The target was FliJ, a flagellar protein from Halotalea alkalilenta: MSEQSLKMLIDLATERRDSATLALAELKRALGASESQLSQLEEYRQGYRNRLREAMAQGVSPGQLDNQRRFLEALDTAIAHQRQRRDDDQVRREQGLATWRQDQRKVDALSTLASRRKQDANHRERRLEQLRNDEYASRAQSQYT

The starting design was a 93-residue minibinder: MSKELKKEVLDILFELAEVLDGLIKDKEDEELKKKFLVTLFLYVANPEMSEEEADRLLQRIRDKAGTEEAEKLYKIMKKFAEKVKKVHEKGKE

Co-folded model of the target and the binder:
Amino acid sequence: MSEQSLKMLIDLATERRDSATLALAELKRALGASESQLSQLEEYRQGYRNRLREAMAQGVSPGQLDNQRRFLEALDTAIAHQRQRRDDDQVRREQGLATWRQDQRKVDALSTLASRRKQDANHRERRLEQLRNDEYASRAQSQYT
Amino acid sequence: MSKELKKEVLDILFELAEVLDGLIKDKEDEELKKKFLVTLFLYVANPEMSEEEADRLLQRIRDKAGTEEAEKLYKIMKKFAEKVKKVHEKGKE
């Protein structure tokens, strides 16, 4: 594999890793938003449970109590829906992280290969230059002698 | 943080639920009323994501209750949406 071919593979792997980085950032933002939305609904549920407790203490009619409980049931249904959305976003974030890690490992592996090939090439060039220098000095010494 | 504003949102939501119960009394329409309330709670969490569904459900309620009687619900819905937007803007501070 030529140095140019390896450079192209590194550039392609880097572009994939960078694209995965952008995708992961969006998935993290989405999870943060769905976590905040769920927390807000849970705060509303706590507030409404306090309202229901006060109404029961004041002595509401059975029909009024049924309306209050149906309202809370709708809120609990919304919370369940939002919790599922948060859980889905969490799975998506984990999958995006796994994809990013895979792409990063490929960049690292190709970069390591490129570094090792450069070291091997430098060692060969230094050895060849030393052999040329030794041959030149030997010929120069022989010419005088 | 915005506890007073959130209490106001809860009060408006309960007012909407009571008006809705007055407008639609048929037993088979209980699912529509529940779906509307669930959608309003989801709108509280994310106004942009649930707006289309809330509009669709409001239209179905207008079709069942009649335009004139549904105007009361619409007016309260406008107040609700405005208050929810204020809660979200305060939360950004």
């Amino acid at each position: 594999m030529s140095e140019q071919s390896l450079k192209m593979l590194i550039d392609l792997a880097t572009e994939r890793r960078d694209s995965a980085t952008l995708a992961l950032a969006e998935l993290k933002r989405a999870l943060g938003a769905s976590e905040s939305q769920l927390s807000q609904l849970e705060e509303y549920r706590q507030g409404y449970r306090n309202r229901l407790r006060e109404a029961m203490a004041q002595g509401v009619s059975p029909g009024q109590l049924d309306n209050q409980r149906r309202f809370l049931e709708a809120l609990d249904t919304a919370i369940a829906h939002q919790r599922q959305r948060r859980d889905d976003d969490q799975v998506r974030r984990e999958q995006g992280l796994a994809t990013w890690r895979q792409d990063q490992r490929k960049v690292d592996a190709l970069s390591t290969l490129a570094s090792r090939r450069k070291q091997d090439a430098n060692h060969r060039e230094r050895r060849l230059e030393q052999l040329r220098n030794d041959e030149y000095a030997s010929r120069a010494q022989s010419q005088y002698t | 943080m915005s506890k007073e504003l959130k209490k106001e949102v809860l009060d408006i939501l309960f007012e909407l639920a009571e008006v809705l119960d007055g407008l639609i009394k048929d037993k088979e329409d209980e699912e529509l009323k529940k779906k509307f309330l669930v959608t309003l709670f989801l709108y509280v969490a994310n106004p942009e994501m649930s707006e289309e569904e809330a509009d669709r459900l409001l239209q179905r309620i207008r079709d069942k209750a009649g335009t004139e009687e549904a105007e009361k619900l619409y007016k309260i819905m406008k107040k609700f949406a405005e208050k929810v937007k204020k809660v979200h803007e305060k939360g950004k501070e």

The site lay on FliJ's helices, where Y44, F71, A74, L75 and A78 formed a largely nonpolar surface bordered by charged residues. The binder covered it with its first two helices. All structures and binding outcomes here were predicted by computer; none came from an assay. Each variant was built on, and compared with, the template, the best design up to that point.

## Variant 1

L10R with F41Q sent computed binding sharply down, leaving no reliable pose. In the template, L10 on the first helix lay against target Y44 and G47, and F41 on the second against target F71, A74, L75 and A78. Charged or polar groups were probably costly to bury there.

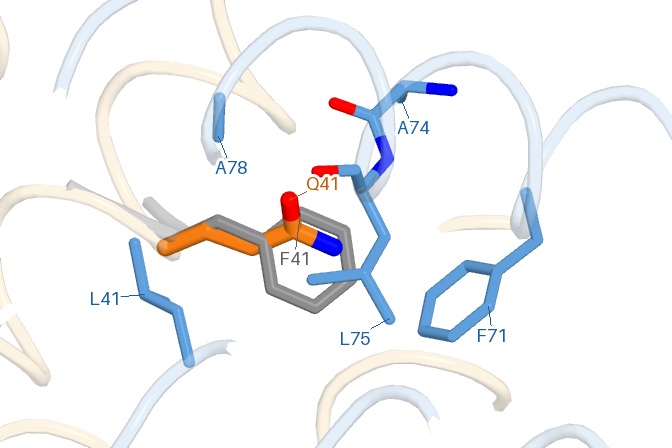
F41Q, laid onto the template's pose, near target F71, A74, L75 and A78, with the old side chain gray, the new orange and target residues blue. Throughout, dashed lines are the polar contacts of just the one model drawn; the discussion ignores those that don't recur across predictions.

## Variant 2

With E30Q and F41Y, computed binding fell steeply and the docking became uncertain. Binder E30 had only grazed target R70. Tyrosine added a hydroxyl to the ring at 41, plausibly a poor match for its nonpolar surroundings.

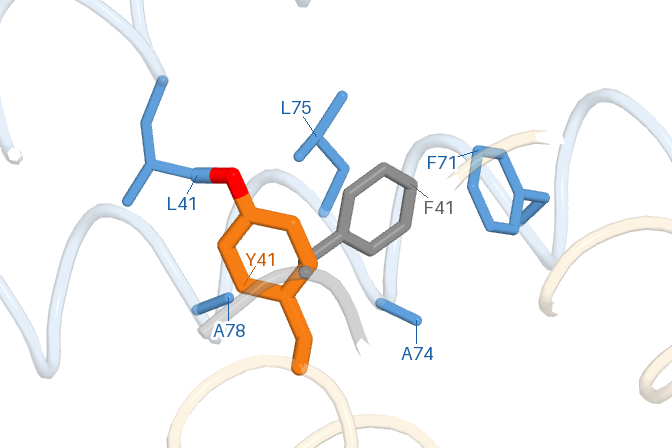
F41Y beside target F71, A74, L75 and A78.

## Variant 3

D21W and F41W lowered computed binding greatly. The pose shifted: binder W21 lay on target N67 and R70, and W41 reached target Y44 and Y48 while leaving A74 and A78. Binder K6 and L10 lost target Y44, and F14 lost F71, suggesting that the combined bulk displaced the first helix.

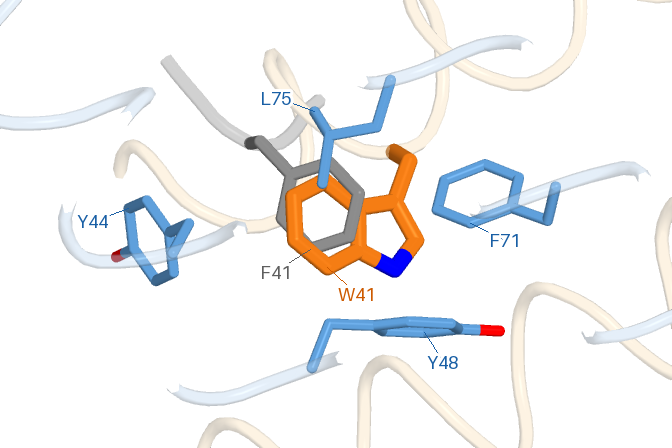
F41W with target Y44, Y48, F71 and L75, the old binder laid onto the new pose.

## Variant 4

After L13T, A45M and M49L, computed binding dropped far, with no dependable pose. Binder L13 had rested on target F71, A45 on Q37 and L41, and M49 had brushed R85. Polar threonine may have weakened the packing, or long methionine crowded it.

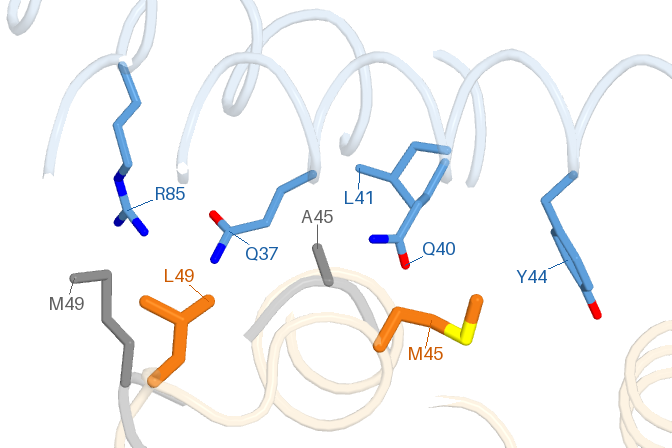
A45M and M49L near target Q37, L41 and R85.

## Variant 5

Substituting D11E and N46G took computed binding down. Binder E11 kept the salt bridge to target R51, but glycine in the loop gave up most of N46's contact with target Q37, making it the likelier cause.

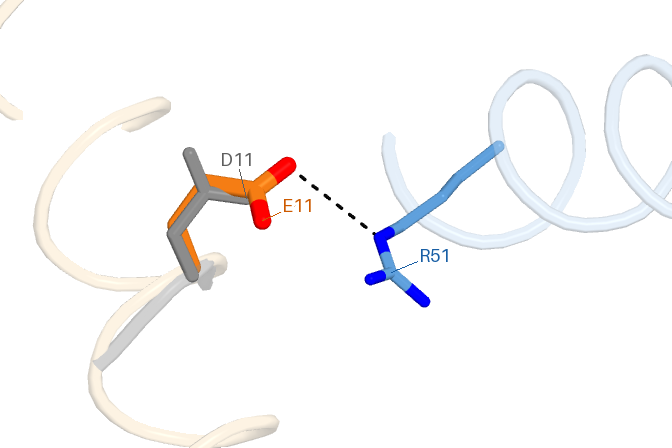
D11E beside target R51.

## Variant 6

K6V plus L42Y brought a large fall in computed binding, and no pose could be trusted. Valine could not replace binder K6's salt bridge to target E43, and tyrosine may have been too large where L42 had met target A78.

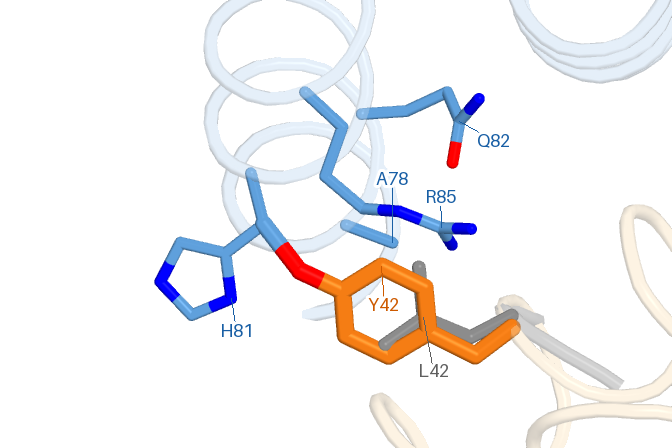
L42Y near target A78, H81, Q82 and R85.

## Variant 7

With A17N and A45V, computed binding went up. Where alanine had only skimmed target F71, binder N17 packed against it and hydrogen-bonded to target N67. V45 added target Q40 to its contacts with Q37 and L41. Either modest enlargement may have filled spare room, although binder L10 lost target G47. This variant became the template.

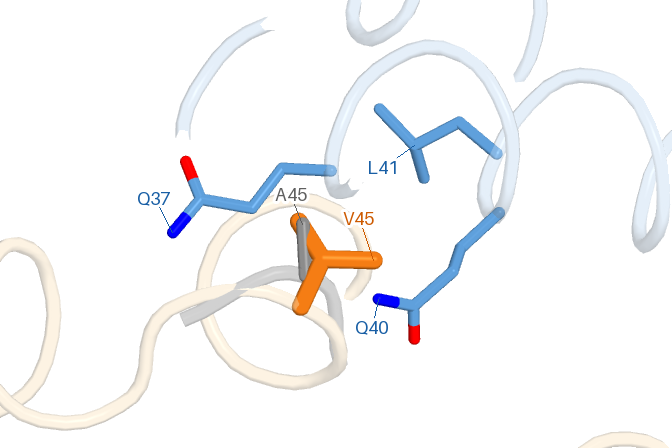
A45V beside target Q37, Q40 and L41.

## Variant 8

I24L, L37I and F41W left computed binding about level. Binder residue 24 stayed off the target, I37 added target F71, and W41 extended to target L41 and Y44 but left A74, while binder L10 lost Y44. Tryptophan could therefore fit at 41, unlike in its earlier setting beside D21W.

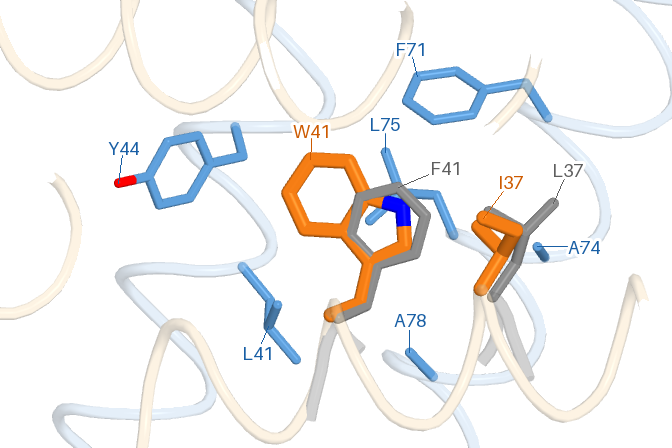
F41W and L37I among target L41, Y44, F71, A74, L75 and A78.

## Variant 9

Computed binding under L5K, N17G and D21L went down. Binder residue 5 made no lasting contact. G17 bonded to target N67 through its backbone but lost F71, and L21 traded the salt bridge with target R70 for packing on Q64 and N67. Nonpolar leucine probably suited this polar edge poorly.

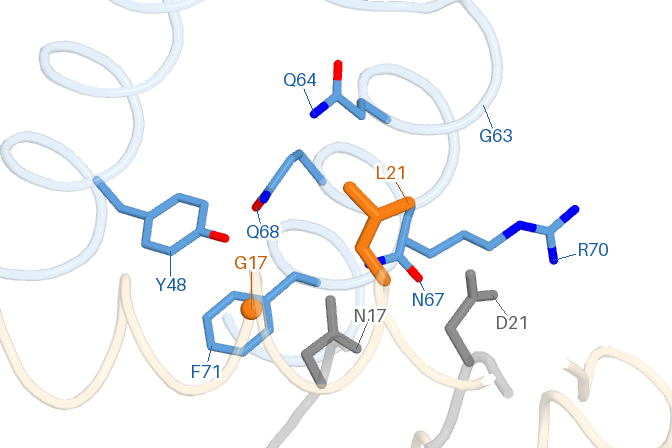
N17G and D21L near target Q64, N67, R70 and F71.

## Variant 10

The combination L10Y, L37Y and F41M reduced computed binding. Binder Y10 hydrogen-bonded to the backbone of target E43, and Y37 to target N67, which binder N17 released. Binder M41 left target A74 and A78, and F14 left F71. The new bonds apparently did not repay the disturbed packing.

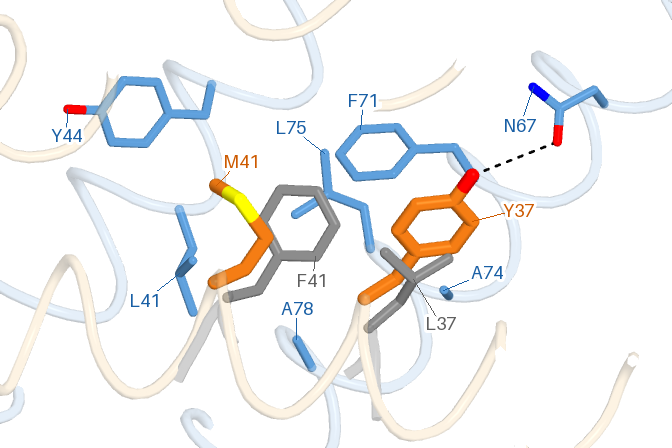
F41M and L37Y with target Y44, N67, F71, A74 and A78.

## Variant 11

N17G, D21N and L42Q made little difference to computed binding. Binder G17 nearly lost target N67, but N21 hydrogen-bonded to target R70, and Q42 replaced packing on target A78 and H81 with a hydrogen bond to H81. These edge positions seemed to accept polar side chains that found partners.

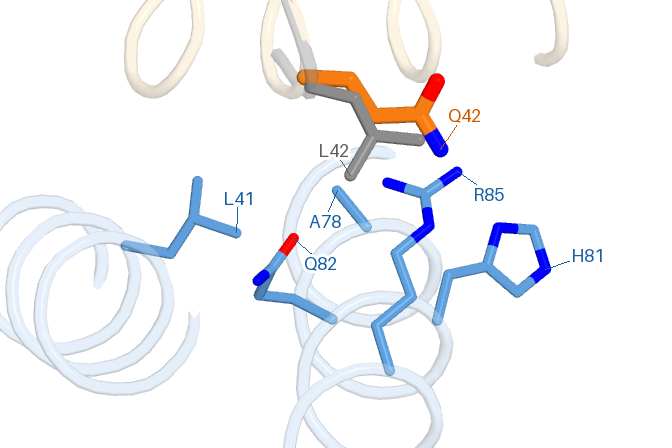
L42Q near target A78, H81 and Q82.

## Variant 12

L13S, E18A and F41M drove computed binding far down. Binder S13 hydrogen-bonded to target Y44 instead of covering F71, F14 also lost F71, and M41 lost target A74. Residue 18 hardly touched the target in either form, so thinner nonpolar packing seemed the likelier cause.

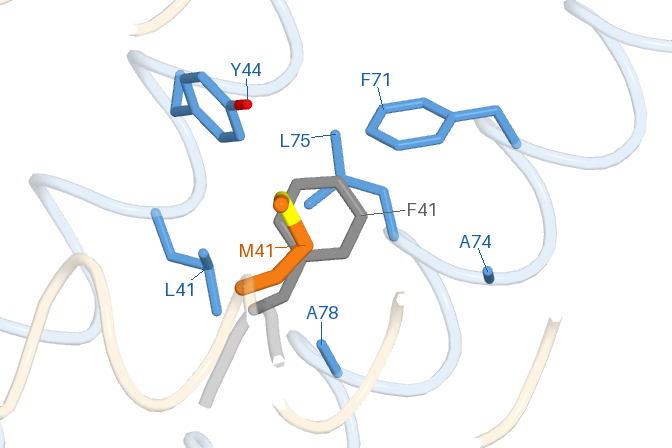
F41M among target F71, A74, L75 and A78.

## Variant 13

On substituting K6R, F14M and S50Y, computed binding rose. Binder R6 kept the salt bridge to target E43 and now packed against it too. Flexible M14 retained target Y48 and F71, exchanging Q68 for R51, while Y50 on the third helix just reached target H81 and R85. No single substitution could be credited, and all three entered the template.

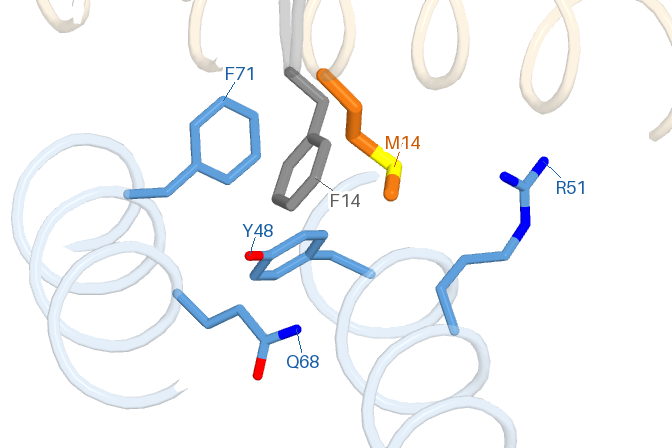
F14M beside target Y48, R51, Q68 and F71.

## Variant 14

With M1L and D11E, computed binding held steady. The binder's first residue lost target Y44, while E11 preserved the salt bridge to target R51. Either acid seemed to serve, strengthening the suspicion that N46G had caused the loss in variant 5.

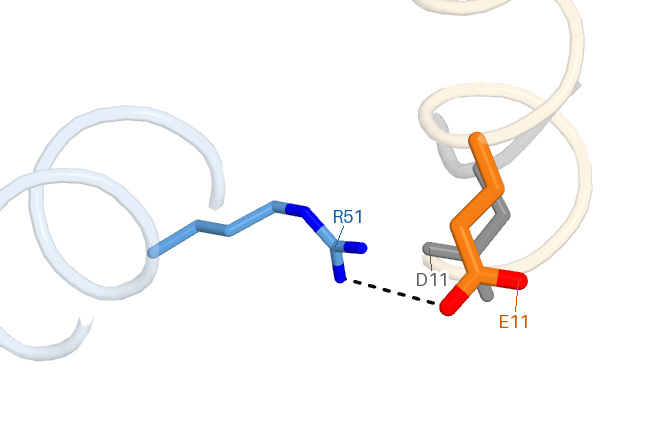
D11E next to target R51.

## Variant 15

R6K, V9I and N17A barely moved computed binding. Binder K6 still paired with target E43, and I9 still lay on target Y44. A17 lost the hydrogen bond to target N67, but binder D21 formed one, perhaps compensating.

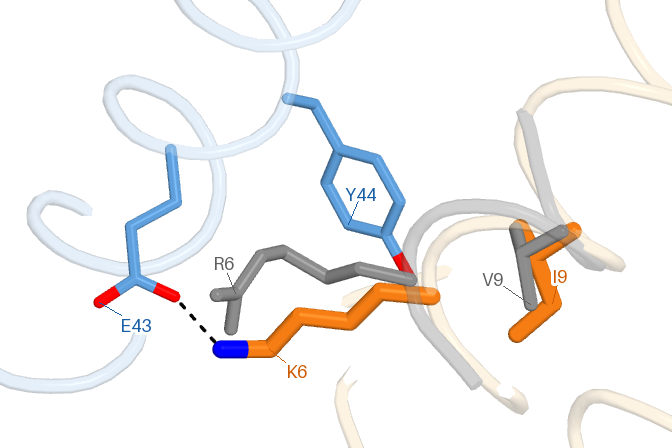
R6K and V9I beside target E43 and Y44.

## Variant 16

After V9F and K33Q, computed binding was essentially unchanged. Binder F9 rested on target Y44 as valine had, and residue 33 remained clear of the target. The larger ring found room but no new partner.

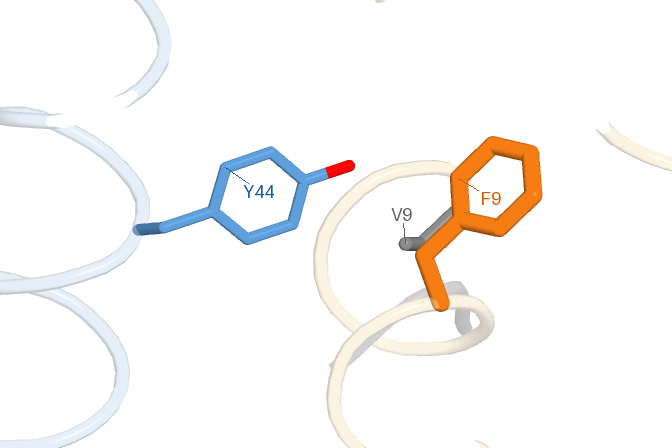
V9F beside target Y44.

## Variant 17

L10S, L13V and K33E pushed computed binding down. Binder L10 had spanned target G47, Y48, R51 and F71; serine reached only R51, and binder R6 lost target E43 and Y44. V13 kept target F71 and E33 gained a salt bridge to R70, apparently too little to offset the loosened first helix.

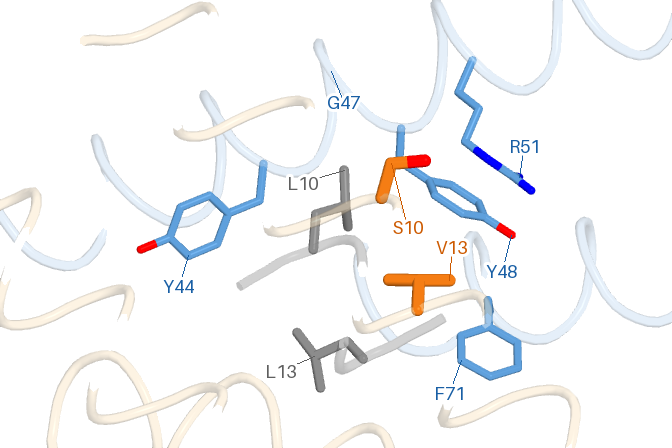
L10S and L13V near target Y44, Y48, R51 and F71.

## Variant 18

With L10F, F41Y and Y50K, computed binding plunged. Binder F10 moved onto target L41 and Y44, R6 lost target E43 and Y44, and K50 made no stable contact. Y41 kept its packing and hydrogen-bonded to the backbone of target F71, so an unpaired hydroxyl was not an evident explanation here.

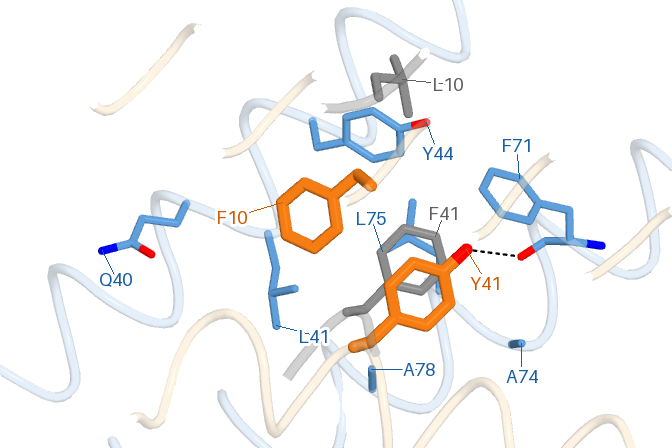
F41Y and L10F with target L41, Y44, F71 and A74.

## Variant 19

M14F and D21N kept computed binding roughly where it was. Binder F14 covered methionine's partners plus target Q68, and N21 swapped the salt bridge with target R70 for a hydrogen bond to N67. Methionine at 14 thus seemed dispensable.

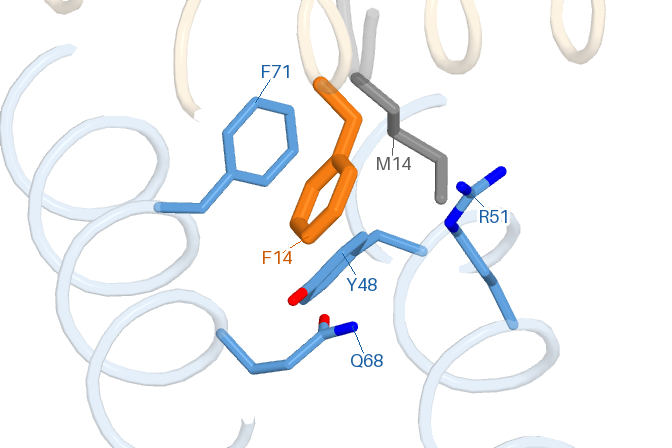
M14F beside target Y48, R51, Q68 and F71.

## The final design

The best design overall was variant 13: MSKELRKEVLDILMELNEVLDGLIKDKEDEELKKKFLVTLFLYVVNPEMYEEEADRLLQRIRDKAGTEEAEKLYKIMKKFAEKVKKVHEKGKE

It carried K6R, F14M, A17N, A45V and S50Y. Its interface was modelled with confidence, and its computed binding stood far above that of the start.

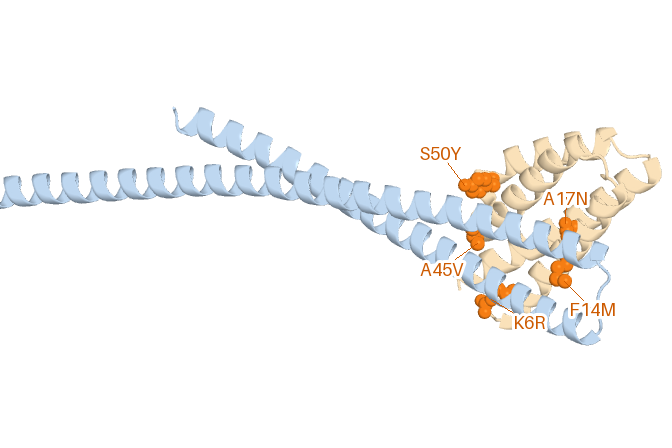
The final complex, target pale blue and binder pale orange, with side chains that differ from the start as orange spheres.

## What FliJ wanted from a binder

The predictions favored a nonpolar core around target F71, formed by binder L10, L13, methionine or phenylalanine at 14, L37 and F41. Binder V38 lay on target A74 and A78, V45 on Q37 and L41, and position 9 accepted valine, isoleucine or phenylalanine against Y44.

At the edges they favored complementary polar groups: lysine or arginine at binder position 6 for target E43, an acid at 11 for R51, and aspartate or asparagine at 21 for N67 or R70.

Since substitutions always came in groups, the cautions remained inferences. Every replacement of binder L10 or L13 accompanied a fall in computed binding, as did glutamine, tyrosine or methionine at 41; tryptophan there was tolerated in only one setting. The predictions also disfavored large nonpolar residues at 21, glycine at 46, and new hydrogen bonds gained at the expense of core packing.